# Editing a nanobody against a RelE/ParE family toxin

Our target is a type II toxin-antitoxin system RelE/ParE family toxin from Bacillota: MGYKVESTRLAGQDLDEILNYMVKELGSPSAAVDFVDEVDSCYARLAEMPEMYEPCRDIRLKALGYRRAVIKNYVMIYKVVQSISTVFILRFFYGGRDYEKLL

Our starting binder is this nanobody: QVQLQESGGGLVQPGGSLRLSCAASGFTEYSFFMSWVRQAPGEGREWVSTIRESDDSTYYADSVKGRFTIARDNVKNTLYLLMDSLKSDDTAVYYCARIGTYVPALVYWGQGTQVTVSS

Computed backbone of the complex, before any changes:
């Protein structure tokens, strides 16, 4: 019995920017393929174990139920809504970024 | 509902040529890019070539540069890989991949087509 994984519009836009960067700026479509494969694997794990990754450390984000997973050099922010058995993928940020201020 | 179907593989002598096809169906939106990835027995996946949908930019692994050509036909929703000057090192199952940014899956893979280059 697994959770549904749903992506927000902002998460999709973040992924689009990341993939565009990998292909165009880094010249590495290979890295882009590997990255999306890892993200898909992460989604599959969350469908089975939605609370697998740790809550965000920031007190405000933790209170909102936000959790974080590291995928390559990026951080994925998500939350679990148990009442509808759904994981919402909220954002993707570069891991060196001070992303907590953007949430 | 969505499907990627590769074809065109086979047995060929060194120096020979093949054209692989990947027919896409059921996709309602443009992909971000499409790629060819190959896997030899007992080895990991090796990226071969990519074409970016927005501007038709093409990219090649160093091992195939100058020998392989990626192309697509938007009317037929078909991706091609034209392989020339084939070598034994090119022996592998060749997979087509479509990359997007939407759930339920960001990458869709075909079932693969076998290419065997045998002297």
């Amino acid at each position: 019995m697994g959770y549904k994984v749903e992506s927000t519009r902002l998460a999709g836009q973040d992924l689009d920017e990341i993939l565009n960067y990998m292909v165009k700026e880094l010249g590495s479509p290979s890295a882009a393929v590997d990255f999306v494969d890892e993200v898909d694997s992460c989604y599959a794990r969350l469908a089975e174990m939605p609370e697998m990754y740790e809550p965000c450390r920031d007190i405000r984000l933790k209170a909102l139920g936000y959790r974080r997973a590291v995928i390559k050099n990026y951080v994925m922010i998500y939350k679990v809504v148990q009442s509808i058995s759904t994981v919402f993928i909220l954002r993707f940020f570069y891991g060196g970024r001070d992303y907590e201020k953007l949430l | 509902q969505v499907q990627l179907q590769e074809s065109g593989g086979g047995l060929v002598q060194p120096g020979g040529s093949l054209r692989l096809s990947c027919a896409a169906s059921g996709f309602t939106e443009y992909s971000f890019f499409m790629s060819w990835v190959r896997q030899a027995p007992g080895e990991g996946r090796e990226w071969v070539s990519t074409i970016r949908e927005s501007d038709d930019s093409t990219y090649y692994a160093d091992s195939v540069k100058g020998r392989f050509t990626i192309a697509r036909d938007n009317v037929k929703n078909t991706l091609y890989l034209l392989m020339d000057s084939l070598k034994s090192d090119d022996t592998a199952v060749y997979y087509c991949a479509r990359i997007g940014t939407y759930v339920p899956a960001l990458v869709y893979w075909g079932q693969g087509t076998q290419v065997t280059v045998s002297s």

The site is mostly helical. The toxin offers a hydrophobic surface that includes Leu15, Leu19, Val23, Pro29, Val33, Val36 and Val39, interspersed with the polar Asp16, Asn20, Lys24, Asp37 and Asp40. The nanobody meets it with all three CDR loops and a few framework residues. Numbering is sequential along each chain and follows no antibody scheme.

Every structure and outcome here is computed, and none has been tested experimentally. We compare each mutant with the parent sequence, meaning the best design so far. Edits are always in the nanobody.

## F32Y/L106N

We begin with Phe32 in CDR1, which lies against the toxin's Asp16, Leu19 and Asn20, and Leu106 in CDR3, which rests on its Leu15, Val36, Val39 and Asp40. With tyrosine and asparagine in their places, the mutant ranks worse. It has no reliable pose. A polar amide probably suits leucine's greasy surroundings poorly, though either edit could be responsible.

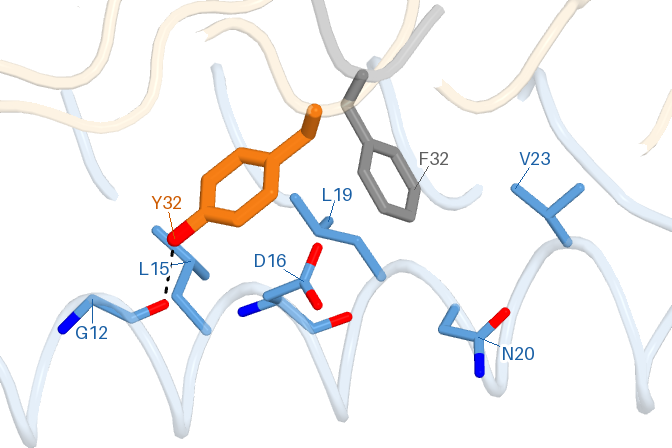
F32Y, with the old side chain gray, the new one orange, and toxin residues including Asp16, Leu19 and Asn20 blue. The close-ups each come from a single predicted structure, whose polar contacts are dashed; the text goes by what most predictions agree on, which may be fewer bonds.

## F32G/A105R

Now we remove that same Phe32 ring and put arginine at CDR3's Ala105, which only grazes the toxin's Asp40. Predicted binding is stronger, and this becomes the parent sequence. Gly32 makes no lasting contact and Arg105 still only grazes Asp40, so the contacts leave the gain unexplained.

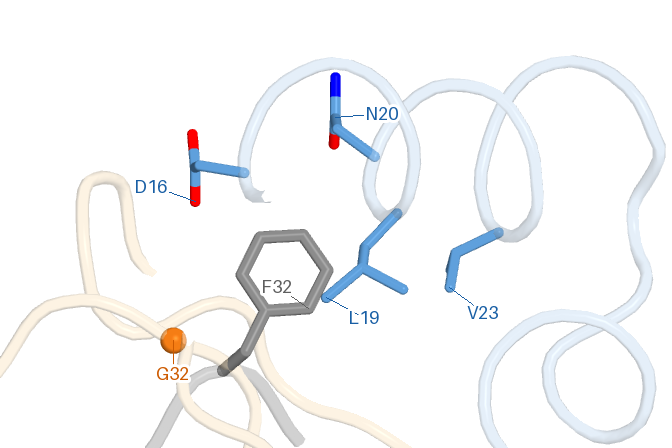
F32G beside the toxin's Asp16, Leu19, Asn20 and Val23.

## F33R/V107F

Phe33 in CDR1 touches the toxin's Val23. Val107 in CDR3 touches its Val36 and makes a backbone hydrogen bond to its Asp40. Change them to arginine and phenylalanine, and predicted affinity is far lower. No convincing pose emerges. A charge against Val23 is one plausible cause, and crowding at Val36 is another.

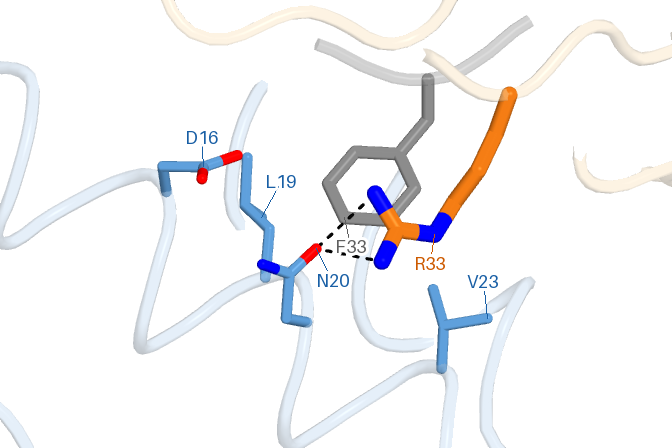
F33R with toxin residues Asp16, Leu19, Asn20 and Val23.

## Y59I/T101N

Here isoleucine replaces CDR2's Tyr59, which leans on the toxin's Val23, and asparagine replaces CDR3's Thr101, which meets its Gly12, Leu15 and Asp16. The pair is computed to be unfavorable. The pose is uncertain, so we can only suspect that the flat ring or threonine's methyl group supplies packing that the replacements lack.

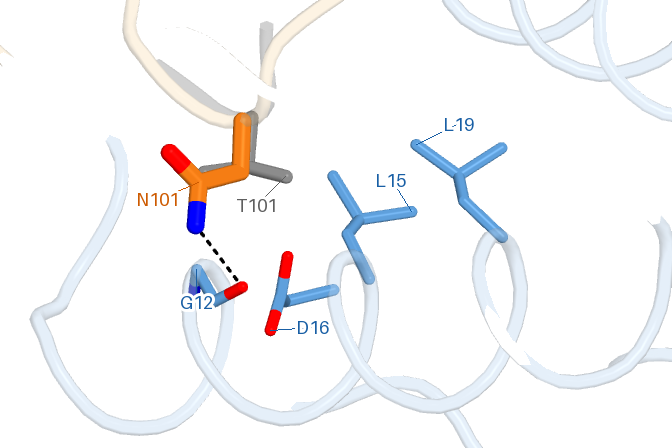
T101N near the toxin's Gly12, Leu15, Asp16 and Leu19.

## V107I

Next we add one carbon to Val107, which sits on the toxin's Val36 with its backbone bonded to Asp40. The mutant ranks better, and we carry Ile107 forward. It makes the same contacts as valine, so they offer no clear reason for the improvement.

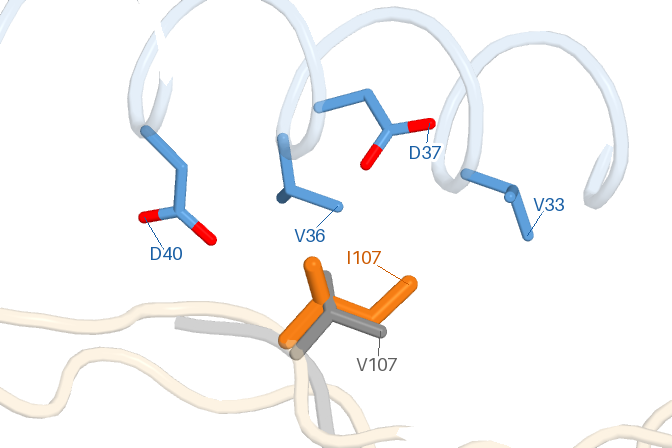
V107I beside toxin residues Val33, Val36, Asp37 and Asp40.

## F33G/V103W

In this parent sequence, Phe33 covers the toxin's Leu19, Asn20 and Val23, while Val103 in CDR3 touches its Glu6 and Ser7. We shrink the first to glycine and enlarge the second to tryptophan. Predicted binding is weaker.

Gly33 loses touch with the toxin. Trp103 lies along toxin residues Lys4 to Glu6 and hydrogen bonds to the Val5 backbone. The nanobody's Arg105 gains a salt bridge to Asp40, but Leu106 leaves Val36 and Ile107 loses its backbone bond. The new contacts apparently cannot repay those lost.

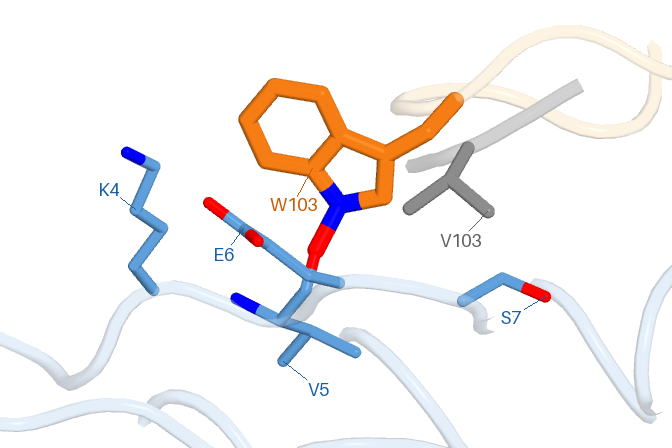
V103W with the toxin's Lys4, Val5, Glu6 and Ser7.

## F33A/L106G

This mutant trims two hydrophobic side chains: Phe33, over the toxin's Leu19, Asn20 and Val23, and Leu106, against its Leu15, Val36, Val39 and Asp40. It ranks far worse. The nanobody cannot be placed with confidence, probably because two separate patches lose their nonpolar cover at once.

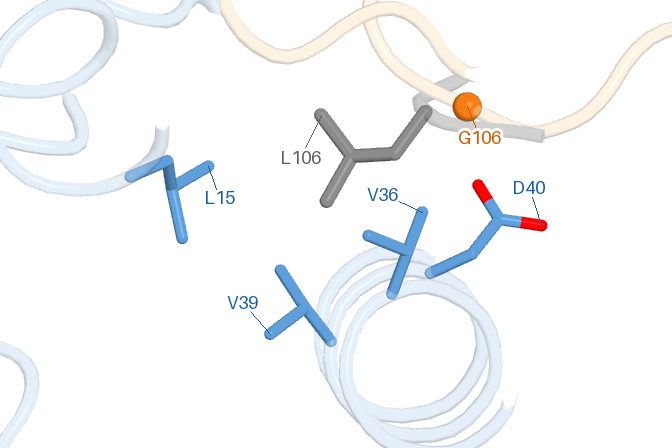
L106G among toxin residues Leu15, Val36, Val39 and Asp40.

## F33E

What if we change Phe33 alone, offering glutamate to the toxin's Leu19, Asn20 and Val23? The edit is computed to be strongly unfavorable, and no dependable pose remains. This time we can assign the effect to one position. The likely cost is losing the ring and pulling a carboxylate out of water onto a largely nonpolar patch.

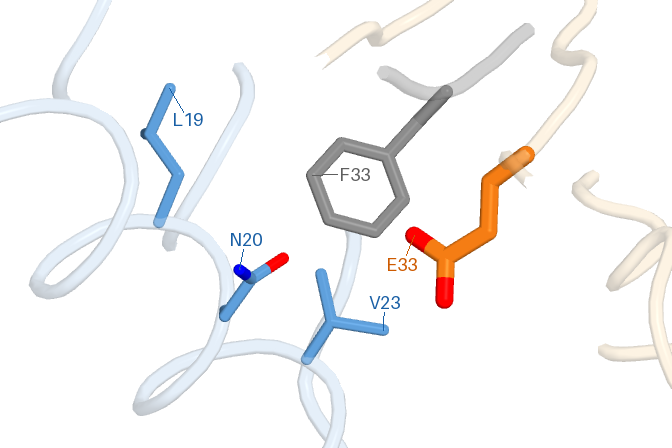
F33E beside the toxin's Leu19, Asn20 and Val23.

## F33Y/T101V

On that same patch we now give Phe33 a hydroxyl. We also swap a hydroxyl for a methyl at Thr101, which touches the toxin's Leu15 and Asp16. Predicted affinity is about the same, and the parent sequence stays.

Tyr33 keeps the Val23 contact and hydrogen bonds to Asn20, while Val101 adds the toxin's Leu19 to its neighbors. Both edits roughly preserve shape, which may be why the pair is tolerated.

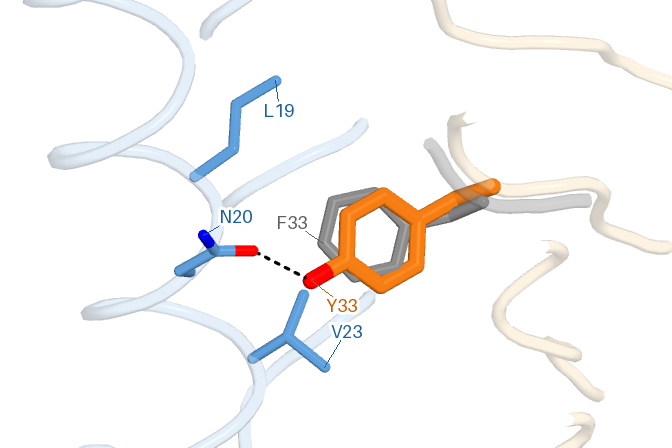
F33Y with toxin residues Leu19, Asn20 and Val23.

## G32F/R52L

Gly32 has no stable partner, and we return it to phenylalanine. Arg52 in CDR2, which hydrogen bonds to the toxin's Asn20 and sits near its Lys24, becomes leucine. Predicted affinity is higher, and both edits enter the parent sequence.

Phe32 again covers Asp16, Leu19 and Asn20, and Leu52 settles against Val23 and Lys24. The nanobody's Asp55 gains a salt bridge to Lys24, while its Phe33 trades the toxin's Leu19 for Ala32 and Val33. Removing a positive charge beside a lysine plausibly helps, but we cannot separate that from the ring's return.

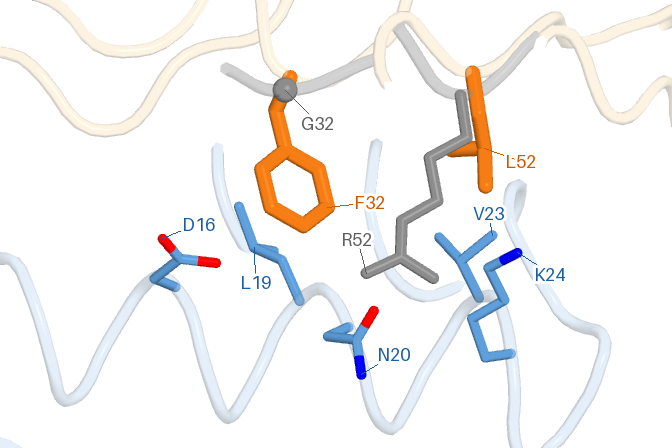
R52L and G32F with the toxin's Asp16, Leu19, Asn20, Val23 and Lys24.

## I107A

Ile107 still touches the toxin's Val36 and bonds through its backbone to Asp40. Cut back to alanine, it gives a mutant that ranks about level, so we keep isoleucine. Ala107 gives up Val36 but retains the hydrogen bond, suggesting that this side-chain contact is dispensable here.

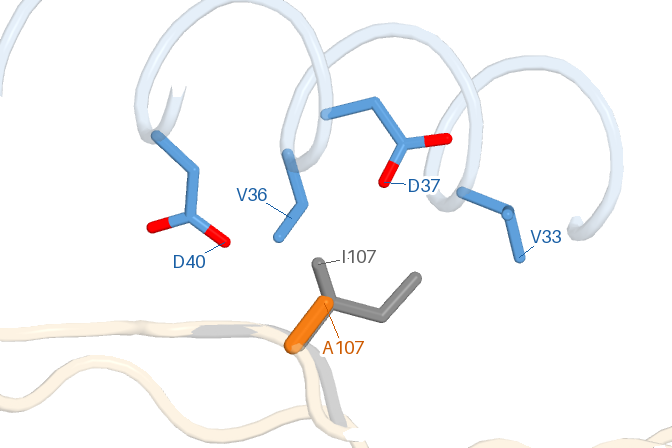
I107A near toxin residues Val33, Val36, Asp37 and Asp40.

## S35D/Y59A

Ser35 in CDR1, which just brushes the toxin's Val33, becomes aspartate. Tyr59, lying across its Val23 and Pro29, becomes alanine. Predicted binding is much weaker, with no trustworthy pose to inspect. Burying an acid near valine and stripping away an aromatic contact could each contribute.

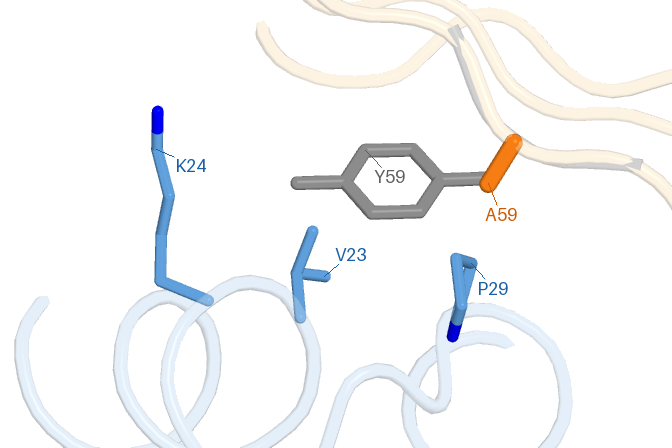
Y59A, laid onto the parent sequence's pose, with the toxin's Val23, Lys24 and Pro29.

## V103G

Back in CDR3, we remove the side chain of Val103, which touches the toxin's Glu6, Ser7 and Tyr43. This edit is computed to be favorable, and we keep it.

Gly103 only skims Ser7 and Tyr43, but contacts shift along the loop. Thr101 reaches the toxin's Leu19, Tyr102 meets its Gly12, and Arg105 forms a salt bridge with its Asp40. In exchange, Leu106 stops packing against Val36 and Asp40, and Ile107 loses its backbone bond. Glycine's flexibility may let the loop settle more comfortably.

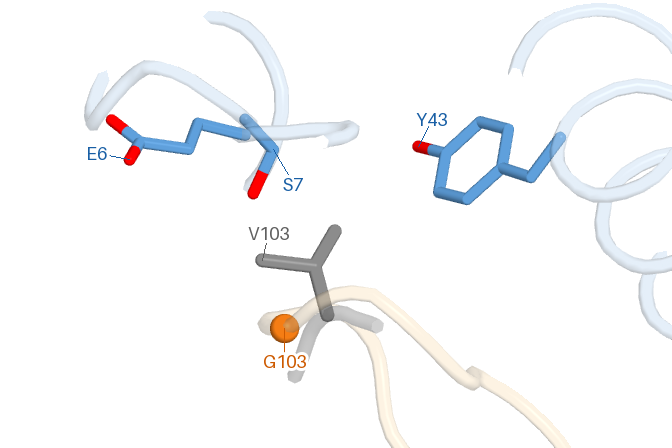
V103G beside the toxin's Glu6, Ser7 and Tyr43.

## D56G/G100V

Asp56 in CDR2 has no consistent contact, and Gly100 in CDR3 hardly reaches the toxin's Val36. With glycine and valine there, the mutant ranks better and becomes the parent sequence. Neither new residue steadily touches the toxin, and Thr101 loses its Leu19 contact. The interface doesn't explain this result, though an effect on loop shape is possible.

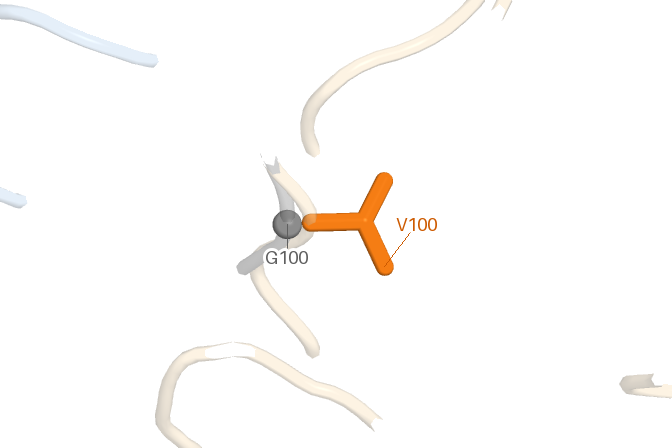
G100V, with no toxin residue close enough to be drawn.

## G103I/I107N

Gly103 now makes a backbone hydrogen bond to the toxin's Ser7, and Ile107 rests on its Val36 and Asp40. We substitute isoleucine and asparagine, and predicted affinity is much lower.

Ile103 only brushes Ser7 and Tyr43, and Arg105 loses its salt bridge. Yet Asn107 keeps Val36 and hydrogen bonds to Asp37 and, through its backbone, Asp40. The nanobody's Tyr102 also gains the toxin's Arg9, Gln13 and Asp16. So added contacts need not improve a design. Perhaps a branched residue at 103 blocks the arrangement that glycine allows, though Asn107 may share the blame.

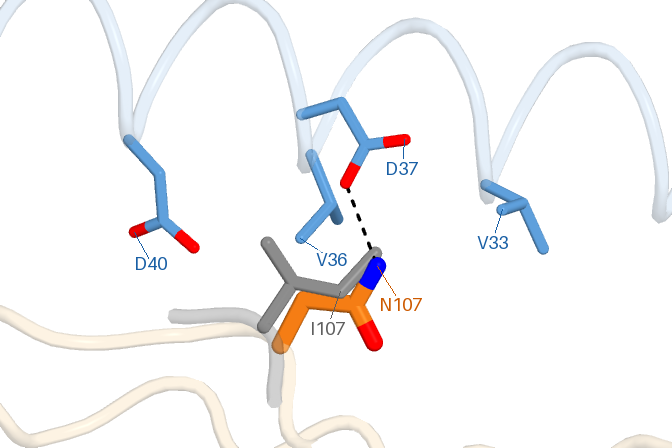
I107N with toxin residues Val33, Val36, Asp37 and Asp40.

## D55E

Asp55 in CDR2 pairs with the toxin's Lys24, and we lengthen it to glutamate. Predicted binding is essentially unchanged, so aspartate stays. Glu55 forms the same salt bridge, presumably because the flexible lysine accommodates either length.

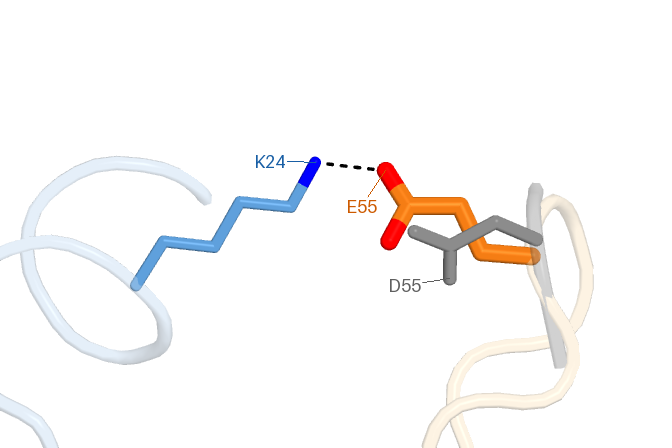
D55E beside the toxin's Lys24.

## I107A in the current parent sequence

We try alanine again at Ile107, which in the altered loop touches the toxin's Val36 and Asp40. The mutant ranks about the same, and isoleucine remains. Ala107 makes a backbone bond to Asp40 and Leu106 regains Val36, while Arg105 loses its salt bridge. These changes may roughly cancel.

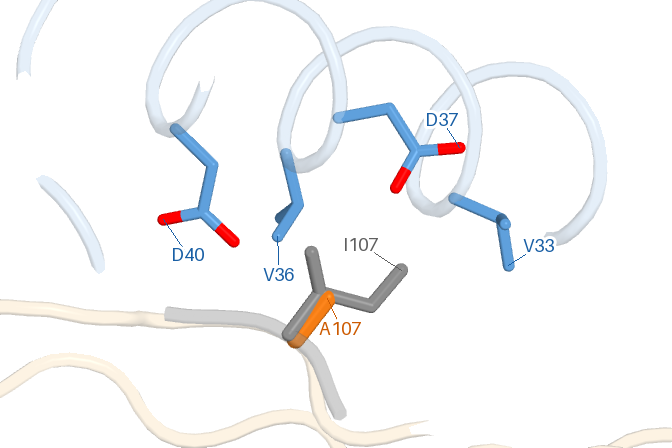
I107A with the toxin's Val33, Val36, Asp37 and Asp40.

## The resulting design

The best design carries R52L/D56G/G100V/V103G/A105R/V107I, with Phe32 back as it began. It ranks far better than the start, and its interface is predicted with confidence.

Here is its sequence: QVQLQESGGGLVQPGGSLRLSCAASGFTEYSFFMSWVRQAPGEGREWVSTILESDGSTYYADSVKGRFTIARDNVKNTLYLLMDSLKSDDTAVYYCARIVTYGPRLIYWGQGTQVTVSS

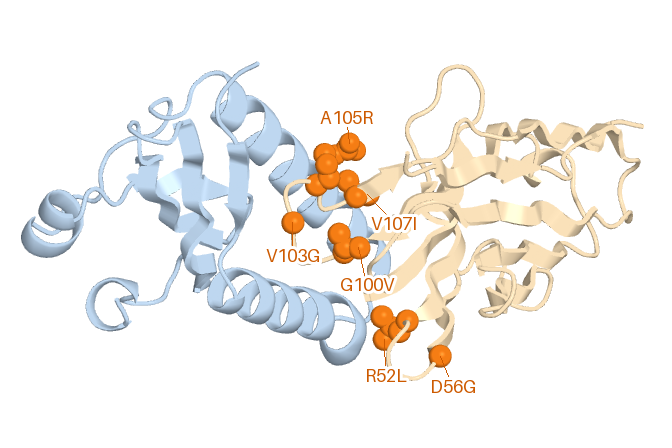
The whole final complex, with the toxin pale blue, the nanobody pale orange, and side chains that differ from the start as orange spheres.

## What this target wants

The predictions favor hydrophobic cover for the toxin's helices. The clearest case is an aromatic ring at nanobody position 33, over the toxin's Val23. Leu106, against its Leu15, Val39 and Tyr43, and Tyr59, over its Val23 and Pro29, also look important, although we see them changed only in pairs. The nanobody's Phe32 and Leu52 extend this surface. Its Trp47, Thr50 and Ile99 contribute contacts too, but remain untested.

Around that surface, the favored design matches charges. An acid at nanobody position 55 and an uncharged residue at 52 face the toxin's Lys24, Arg105 faces its Asp40, and framework Arg45 faces its Asp34 and Asp37. Within CDR3, the predictions favor glycine at 103, and accept threonine or valine at 101 and isoleucine or alanine at 107.

They argue against a charge at 33 and, less directly, against bulk at 103, an acid at 35, phenylalanine or asparagine at 107, and stripping away the hydrophobic side chains at 33, 59 and 106.